# Antibody substitutions against an HPr family phosphocarrier protein

Target, from a Christensenellaceae bacterium: MKETPISIKSLLPFNRQQALRIVSKADNFRAQCLIKSKDGVINAKSVLGLMSLRPGDHRLSCNGVDEEQAHETLLELLSVMLSEK

Starting Fv (heavy chain H:, light chain L:, each numbered sequentially): VH: EVQLVESGGGVVQPGRSLRLSCAASGFTFSYFLMHWVRQAPGKGLEWVAVINYNGSQKYYADSVKGRFTISRDNSKSTLYLQMNNLRAEDTAVYYCARAGYGGGDGDGIGSPGFAYWGQGTLVTVSS VL: QSVLTQPPSVSAAPGQKVTISCSGSSSKFAKLDVSWYQQLPGTAPKLLIYDNSNRPSGIPDRFSGSKSGTSATLGITGLQTGDEADYYCGTEDLSVFAYVFGGGTKLTVL

Computed backbone of the complex, before any changes:
Amino acid sequence: MKETPISIKSLLPFNRQQALRIVSKADNFRAQCLIKSKDGVINAKSVLGLMSLRPGDHRLSCNGVDEEQAHETLLELLSVMLSEK
Amino acid sequence: EVQLVESGGGVVQPGRSLRLSCAASGFTFSYFLMHWVRQAPGKGLEWVAVINYNGSQKYYADSVKGRFTISRDNSKSTLYLQMNNLRAEDTAVYYCARAGYGGGDGDGIGSPGFAYWGQGTLVTVSS
Amino acid sequence: QSVLTQPPSVSAAPGQKVTISCSGSSSKFAKLDVSWYQQLPGTAPKLLIYDNSNRPSGIPDRFSGSKSGTSATLGITGLQTGDEADYYCGTEDLSVFAYVFGGGTKLTVL
């Protein structure tokens, strides 16, 4: 399992297009990709799950055979999305 | 205790409009995505619309797009469905539903499953 | 593909076990979480299973869910006459912009 804190509160709430960008990248991996917070756990491969994320402290967790690549790719995407704001 | 109470259903003629309300209580309404789901008499469940927690994003089933508008007033903990240009095929019980489960403890708040449903309000579109 | 396929009906005797299938045709179905809903006659739907296999509080463990590939399964053991209801699967479907339900399965307890 690869899990780290992430800083995405300035991106929230995700709209559908932002959620689809994340899902499109996450779908390339077999690993389970989760975003964890006090509010609960959401599937990063779910548009509705991503759209329900509220500001707060988040952790990105990837678990599976390709967990390192999944985690790195999603972190990189979130960084790009943050720079576009 | 989480409660969702729909109102505003009734019998209307084709081409007319109706506004449904869903009063929410027992949870922080502004935290959750809210949905409308309908069920025609004797038929299955059909998803209708979703609105995100601050109302900035709204999405619709193709069958209602352009005719229905979902909205919310977080200060009143109320969800709305404005239904315009009603057709016979819109005849259904309309449910409001909250995504997630666990009564506000945070577990499953982002789960797409509908943990809470209202009792439904019947809309009949008939000549 | 916006359709989840369920058998239209299943039946079994009290005390027996039954399974209800839910099949998606999209490759994305395997990566999305499935929920199951019970609808007793004349009532609103109730969530039985979320995230493929988890039970909400108050749902007895004789209800179970599993998912493998393009198919999800609701299992019900120790059938009771009060289990006679319609059962729906549901999942996110990006092709229809949010959520889709299966056509429903009527369970008869004979």

All structures and binding changes here are computer predictions, not laboratory measurements.

## Trial 1: H:Tyr53Thr + L:Lys28Arg

In CDR-H2, H:Tyr53 lies against target Pro13, Ser52, Leu53 and Arg54 and hydrogen-bonds to the Leu53 backbone. L:Lys28 forms a salt bridge with target Asp27.

Predicted affinity falls. Arginine keeps the bridge, but threonine only grazes Pro13 and is probably too short to cover this patch.

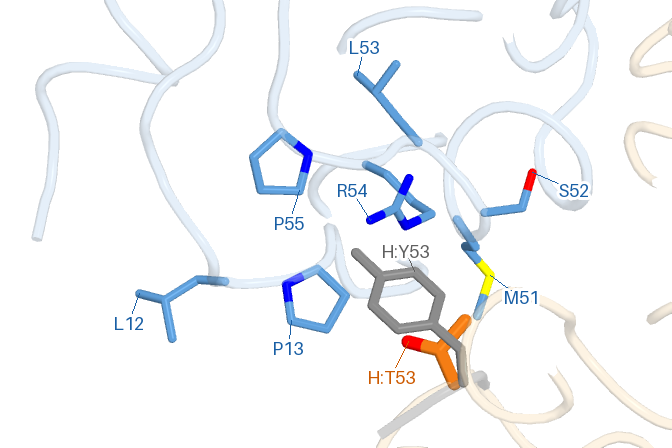
H:Tyr53Thr near target Pro13 and Ser52 to Arg54, with the old side chain gray, the new one orange and the target blue. Dashes in these pictures mark polar contacts in a single prediction; the text goes by what most predictions agree on, which may be fewer bonds.

## Trial 2: H:Tyr53Met + H:Gly106Arg

H:Tyr53 changes again, alongside H:Gly106, a CDR-H3 residue with no lasting hold on the target.

Predicted binding is essentially unchanged. Arginine finds no partner, and methionine retains only target Ser52. A long, flexible, nonpolar chain may be a passable substitute, though the contacts don't explain why.

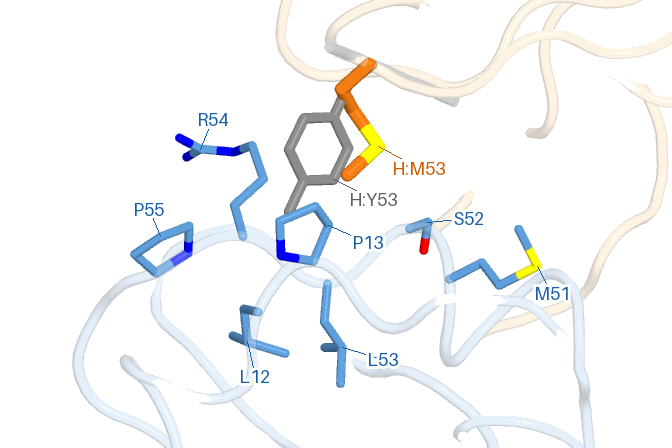
H:Tyr53Met beside target Pro13 and Ser52 to Arg54.

## Trial 3: H:Gln57Leu + H:Ile109Asn + L:Glu92Trp

H:Gln57 touches target Asn15 and Met51, while H:Ile109 brushes Asp39 and Gly40. In CDR-L3, L:Glu92 nestles against target Ser46 to Leu48, hydrogen-bonding to Ser46 and the Val47 and Leu48 backbone.

Predicted affinity drops sharply, and no reliable pose emerges. Glutamate suits the exposed backbone NH groups at a helix's start, which tryptophan cannot cap, although the other substitutions may contribute.

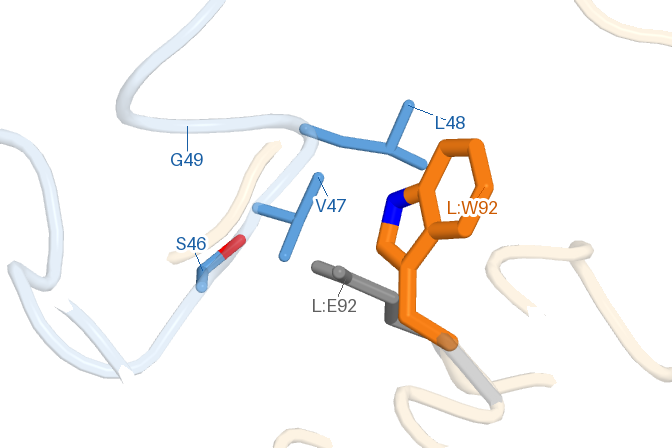
L:Glu92Trp overlaid on the earlier pose, near target Ser46 to Gly49.

## Trial 4: H:Ser56Asn + H:Tyr59Phe

H:Ser56 skims target Pro13. H:Tyr59 rests against target Arg16 and Met51 and hydrogen-bonds to the Arg16 backbone.

Predicted binding holds steady. Asparagine makes no persistent contact, and phenylalanine keeps the packing without the hydrogen bond, suggesting that the ring matters more than the hydroxyl.

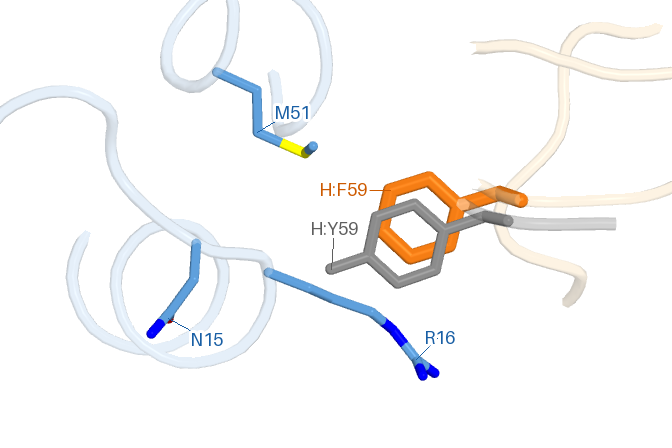
H:Tyr59Phe with target Asn15, Arg16 and Met51.

## Trial 5: H:Gly106Ser + L:Lys31Phe

H:Gly106 is unengaged, and L:Lys31 in CDR-L1 hydrogen-bonds to the backbone of target Asp27.

Predicted affinity stays about level. Serine remains unengaged, while phenylalanine leans on target Lys45 and gains a backbone hydrogen bond with Asn43, perhaps an even trade.

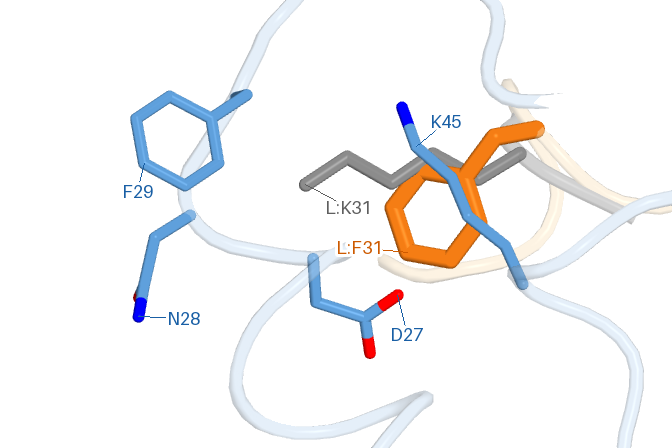
L:Lys31Phe near target Asp27 and Lys45.

## Trial 6: H:Gly106Asp + H:Gly110Leu

H:Gly106 is replaced together with H:Gly110, which lightly touches target Ile42.

There is little change in predicted binding. Aspartate finds no partner and leucine only grazes target Val41. A few light-chain contacts disappear, including L:Phe97 against target Arg16, so these may be dispensable.

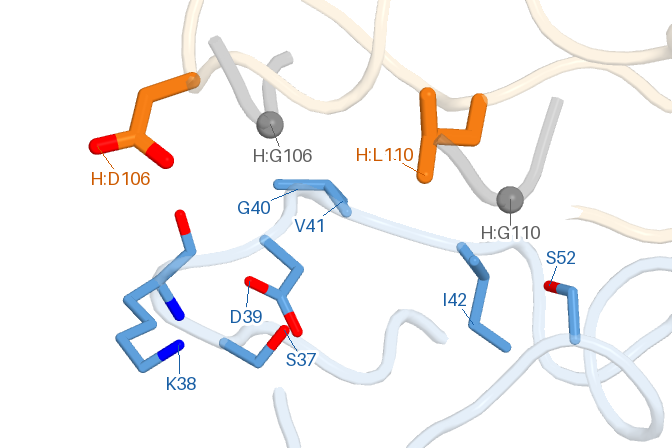
H:Gly110Leu and H:Gly106Asp with target Ser37 to Ile42 and Ser52.

## Trial 7: H:His35Tyr + H:Tyr59Gln + L:Glu92Gln

H:His35 brushes target Leu48, H:Tyr59 covers Arg16 and Met51, and L:Glu92 caps the helix after Ser46.

The combination is predicted to weaken binding greatly, leaving no trustworthy pose. Added bulk near Leu48, a lost ring and a neutralized cap are all plausible causes.

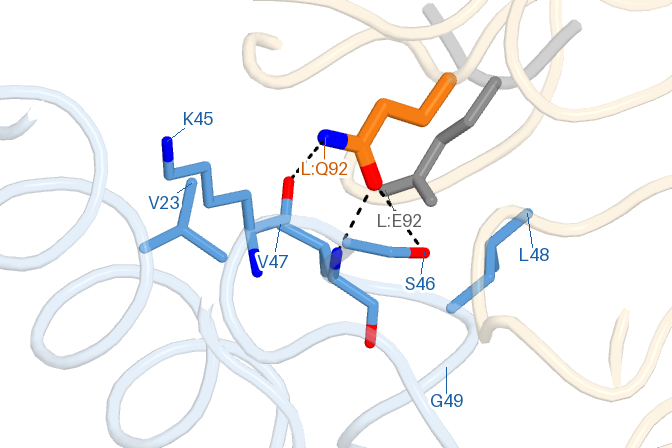
L:Glu92Gln near target Lys45 to Gly49.

## Trial 8: H:Asn54Asp + L:Phe97Ser

H:Asn54 sits at the edge of target Pro13, and L:Phe97 in CDR-L3 lies against target Arg16.

Predicted affinity rises, making this the best design so far, and both substitutions carry forward. The aspartate remains peripheral, but L:Ser97 and L:Asp93 now make backbone hydrogen bonds with Arg16, and H:Ile109 meets target Leu34. Removing the ring may let the loop close around Arg16, though neither substitution is tested alone.

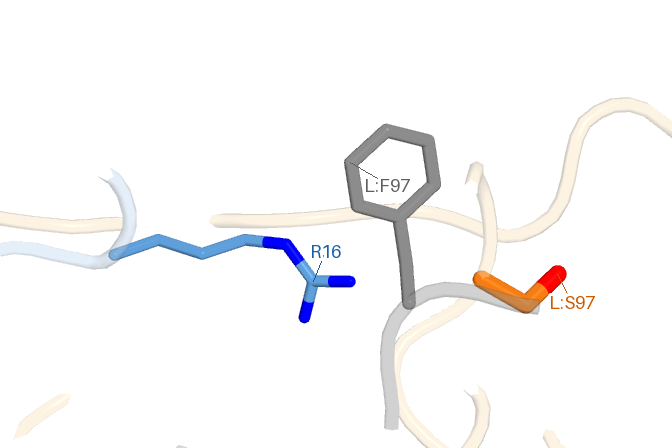
L:Phe97Ser beside target Arg16.

## Trial 9: H:Tyr31Gln + L:Ala98Asp

H:Tyr31 in CDR-H1 lies along target Arg54, while L:Ala98 just reaches Arg16 and Leu48.

Predicted binding is reduced. Glutamine still meets Arg54, but aspartate forms no salt bridge with Arg16, and the newly gained backbone bonds and Leu34 contact vanish. The added charge may unsettle CDR-L3.

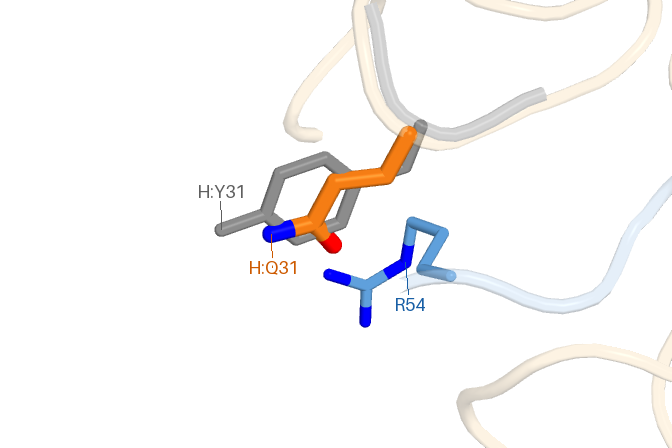
H:Tyr31Gln beside target Arg54.

## Trial 10: H:His35Tyr + H:Tyr101Asp + L:Glu92Tyr

H:His35 now sits against target Leu48, H:Tyr101 has no consistent partner, and L:Glu92 caps the helix.

Predicted affinity plunges, and the pose becomes unreliable. The new tyrosines could crowd Leu48, and the capping carboxylate is gone, but the effects cannot be separated.

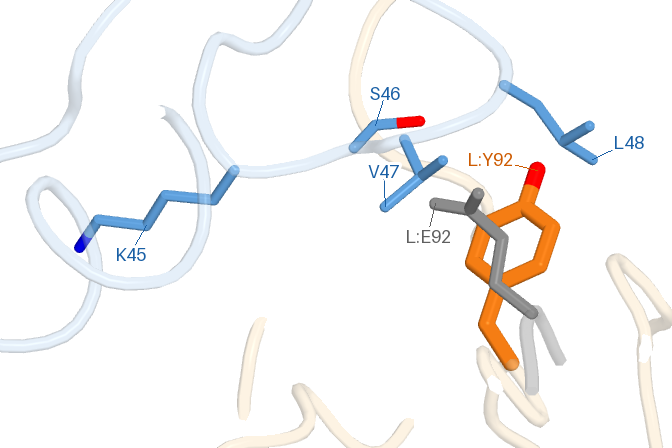
L:Glu92Tyr near target Lys45 to Leu48.

## Trial 11: H:Tyr53Lys + H:Tyr59Arg

These CDR-H2 tyrosines flank target Met51, with H:Tyr53 reaching Arg54 and H:Tyr59 reaching Arg16.

Predicted binding is greatly reduced. Lysine hydrogen-bonds to the target's Ser52 and Leu53 backbone, but the new arginine sits close to Arg16 and the pose shifts. Charge repulsion and lost aromatic packing are likely reasons.

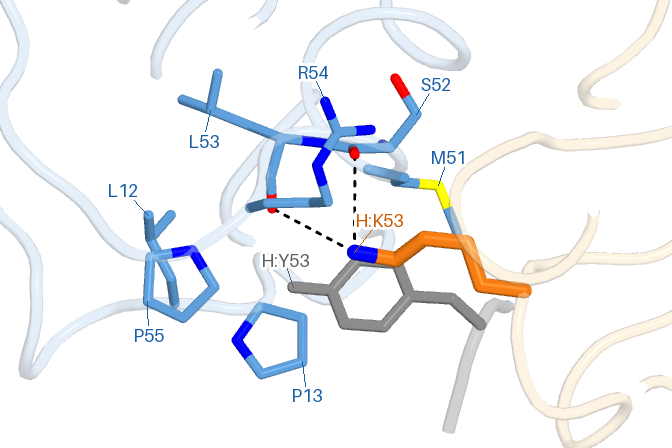
H:Tyr53Lys near target Pro13 and Ser52 to Arg54.

## Trial 12: H:Asp107Gly + H:Gly110Pro + L:Asp93Gly

H:Asp107 has no regular partner, H:Gly110 now shares a backbone hydrogen bond with target Val41, and L:Asp93 bonds to Arg16 through its backbone.

The trio is predicted to strengthen binding and joins the best design so far. H:Gly107 stays unengaged and L:Gly93 keeps its bond. Proline gives up the Val41 bond, and some other contacts go too, but H:Tyr101 now meets target Ser46 and Gly49 and hydrogen-bonds to the Asn43 backbone. A reshaped CDR-H3 may explain the gain.

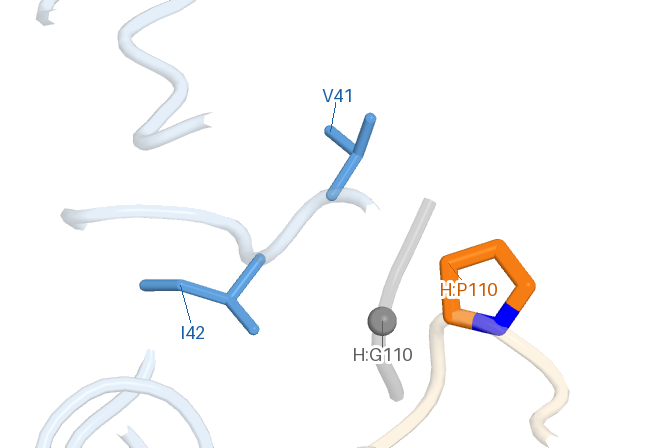
H:Gly110Pro beside target Val41 and Ile42.

## Trial 13: H:Tyr31Leu + H:Tyr53Ile + L:Val96Thr

Both tyrosines contact target Arg54, with H:Tyr53 also spanning Pro13, Ser52 and Leu53. L:Val96 grazes Arg16.

Predicted affinity falls steeply. Leucine and isoleucine touch only Arg54, and threonine loses contact. Arginine favors aromatic faces, and isoleucine, branched near the backbone like threonine in trial 1, may fit position 53 worse than methionine.

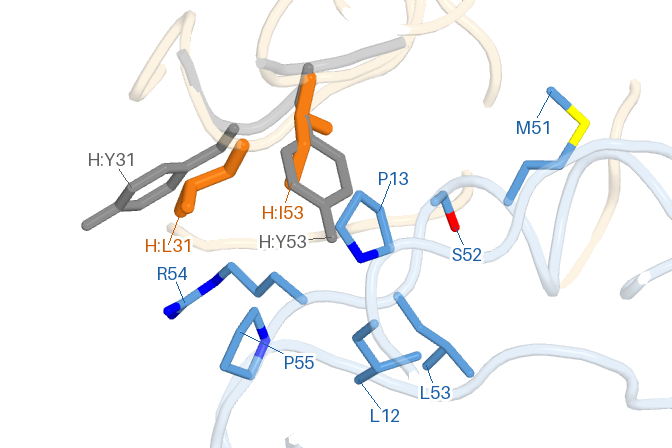
H:Tyr53Ile and H:Tyr31Leu near target Pro13 and Ser52 to Arg54.

## Trial 14: H:Gly104Arg + H:Pro110Ile + L:Glu92Asp

H:Gly104 skims target Lys38 and Asp39, H:Pro110 brushes Val41, and L:Glu92 holds Ser46 to Leu48.

A large loss of affinity is predicted. Arginine finds no partner. Isoleucine lines target Asp39 to Ile42 and restores the Val41 bond, but H:Tyr101 loses Ile42, Asn43 and Ser46. Aspartate misses the Leu48 backbone, so a shorter cap and a rearranged CDR-H3 may both matter.

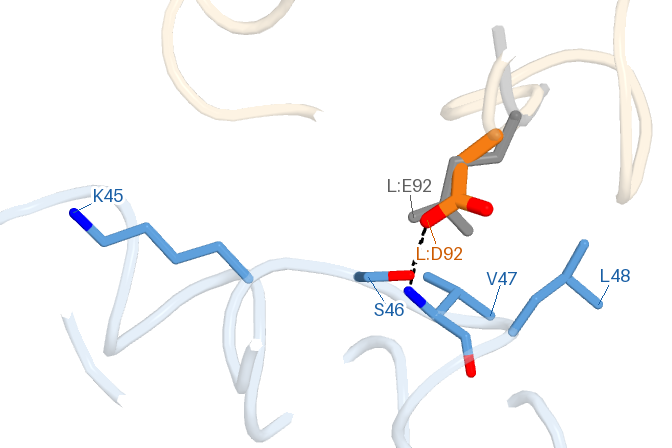
L:Glu92Asp near target Lys45 to Leu48.

## Trial 15: H:Tyr31Trp + H:Tyr59Asp

H:Tyr31 rests on target Arg54, and H:Tyr59 on Arg16 and Met51.

The pair is predicted to weaken binding. Tryptophan keeps the Arg54 contact and aspartate forms a salt bridge with Arg16, but the Met51 packing and L:Gly93's backbone bond are lost. Charge pairing apparently cannot replace the ring, though tryptophan may also cost something.

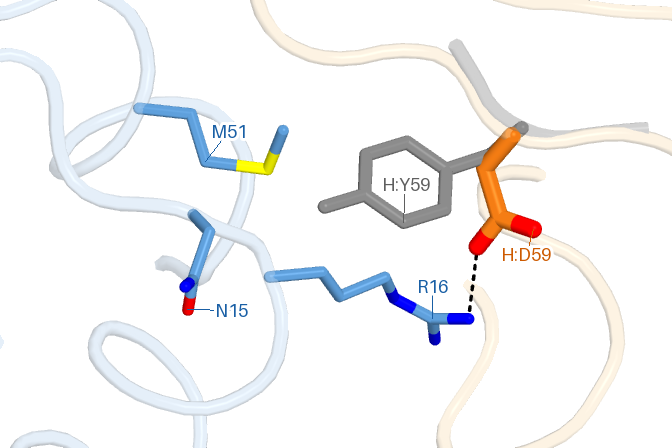
H:Tyr59Asp with target Asn15, Arg16 and Met51.

## The resulting design and what this target wants

The best overall is the trial 12 design, carrying H:Asn54Asp + H:Asp107Gly + H:Gly110Pro + L:Asp93Gly + L:Phe97Ser. Its modelled interface is confident, and predicted binding is far better than at the start.

Final sequence: VH: EVQLVESGGGVVQPGRSLRLSCAASGFTFSYFLMHWVRQAPGKGLEWVAVINYDGSQKYYADSVKGRFTISRDNSKSTLYLQMNNLRAEDTAVYYCARAGYGGGDGGGIPSPGFAYWGQGTLVTVSS VL: QSVLTQPPSVSAAPGQKVTISCSGSSSKFAKLDVSWYQQLPGTAPKLLIYDNSNRPSGIPDRFSGSKSGTSATLGITGLQTGDEADYYCGTEGLSVSAYVFGGGTKLTVL

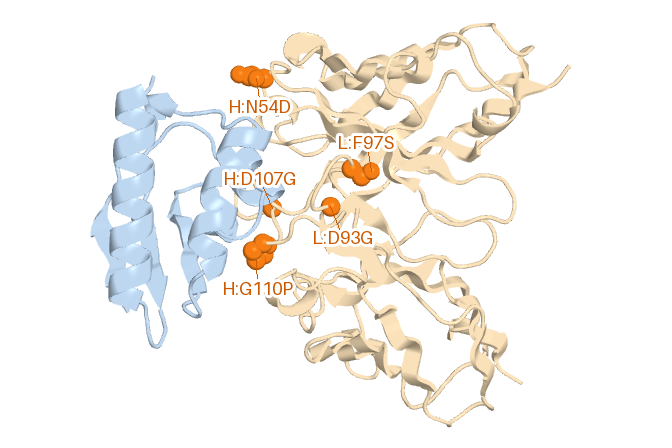
The final complex, with the target pale blue, the binder pale orange and substituted side chains as orange spheres.

Since substitutions always come in groups, individual roles are inferred. The predictions favor glutamate at L:92 to cap the helix after target Ser46, with H:His35 and H:Pro112 beside Leu48. They favor tyrosine at H:31 and H:53 around target Arg54, although methionine is tolerated at H:53, and tyrosine or phenylalanine at H:59 over Arg16 and Met51.

Small residues at L:93 and L:97 appear to suit backbone bonding to target Arg16, and a CDR-H3 with H:Pro110 seats H:Tyr101 near target Asn43 and Ser46. H:106 accepts varied side chains.

The predictions argue against replacing L:Glu92, enlarging H:His35, putting threonine, isoleucine or lysine at H:53, or trading the H:59 ring for a polar or charged group, even one that pairs with Arg16.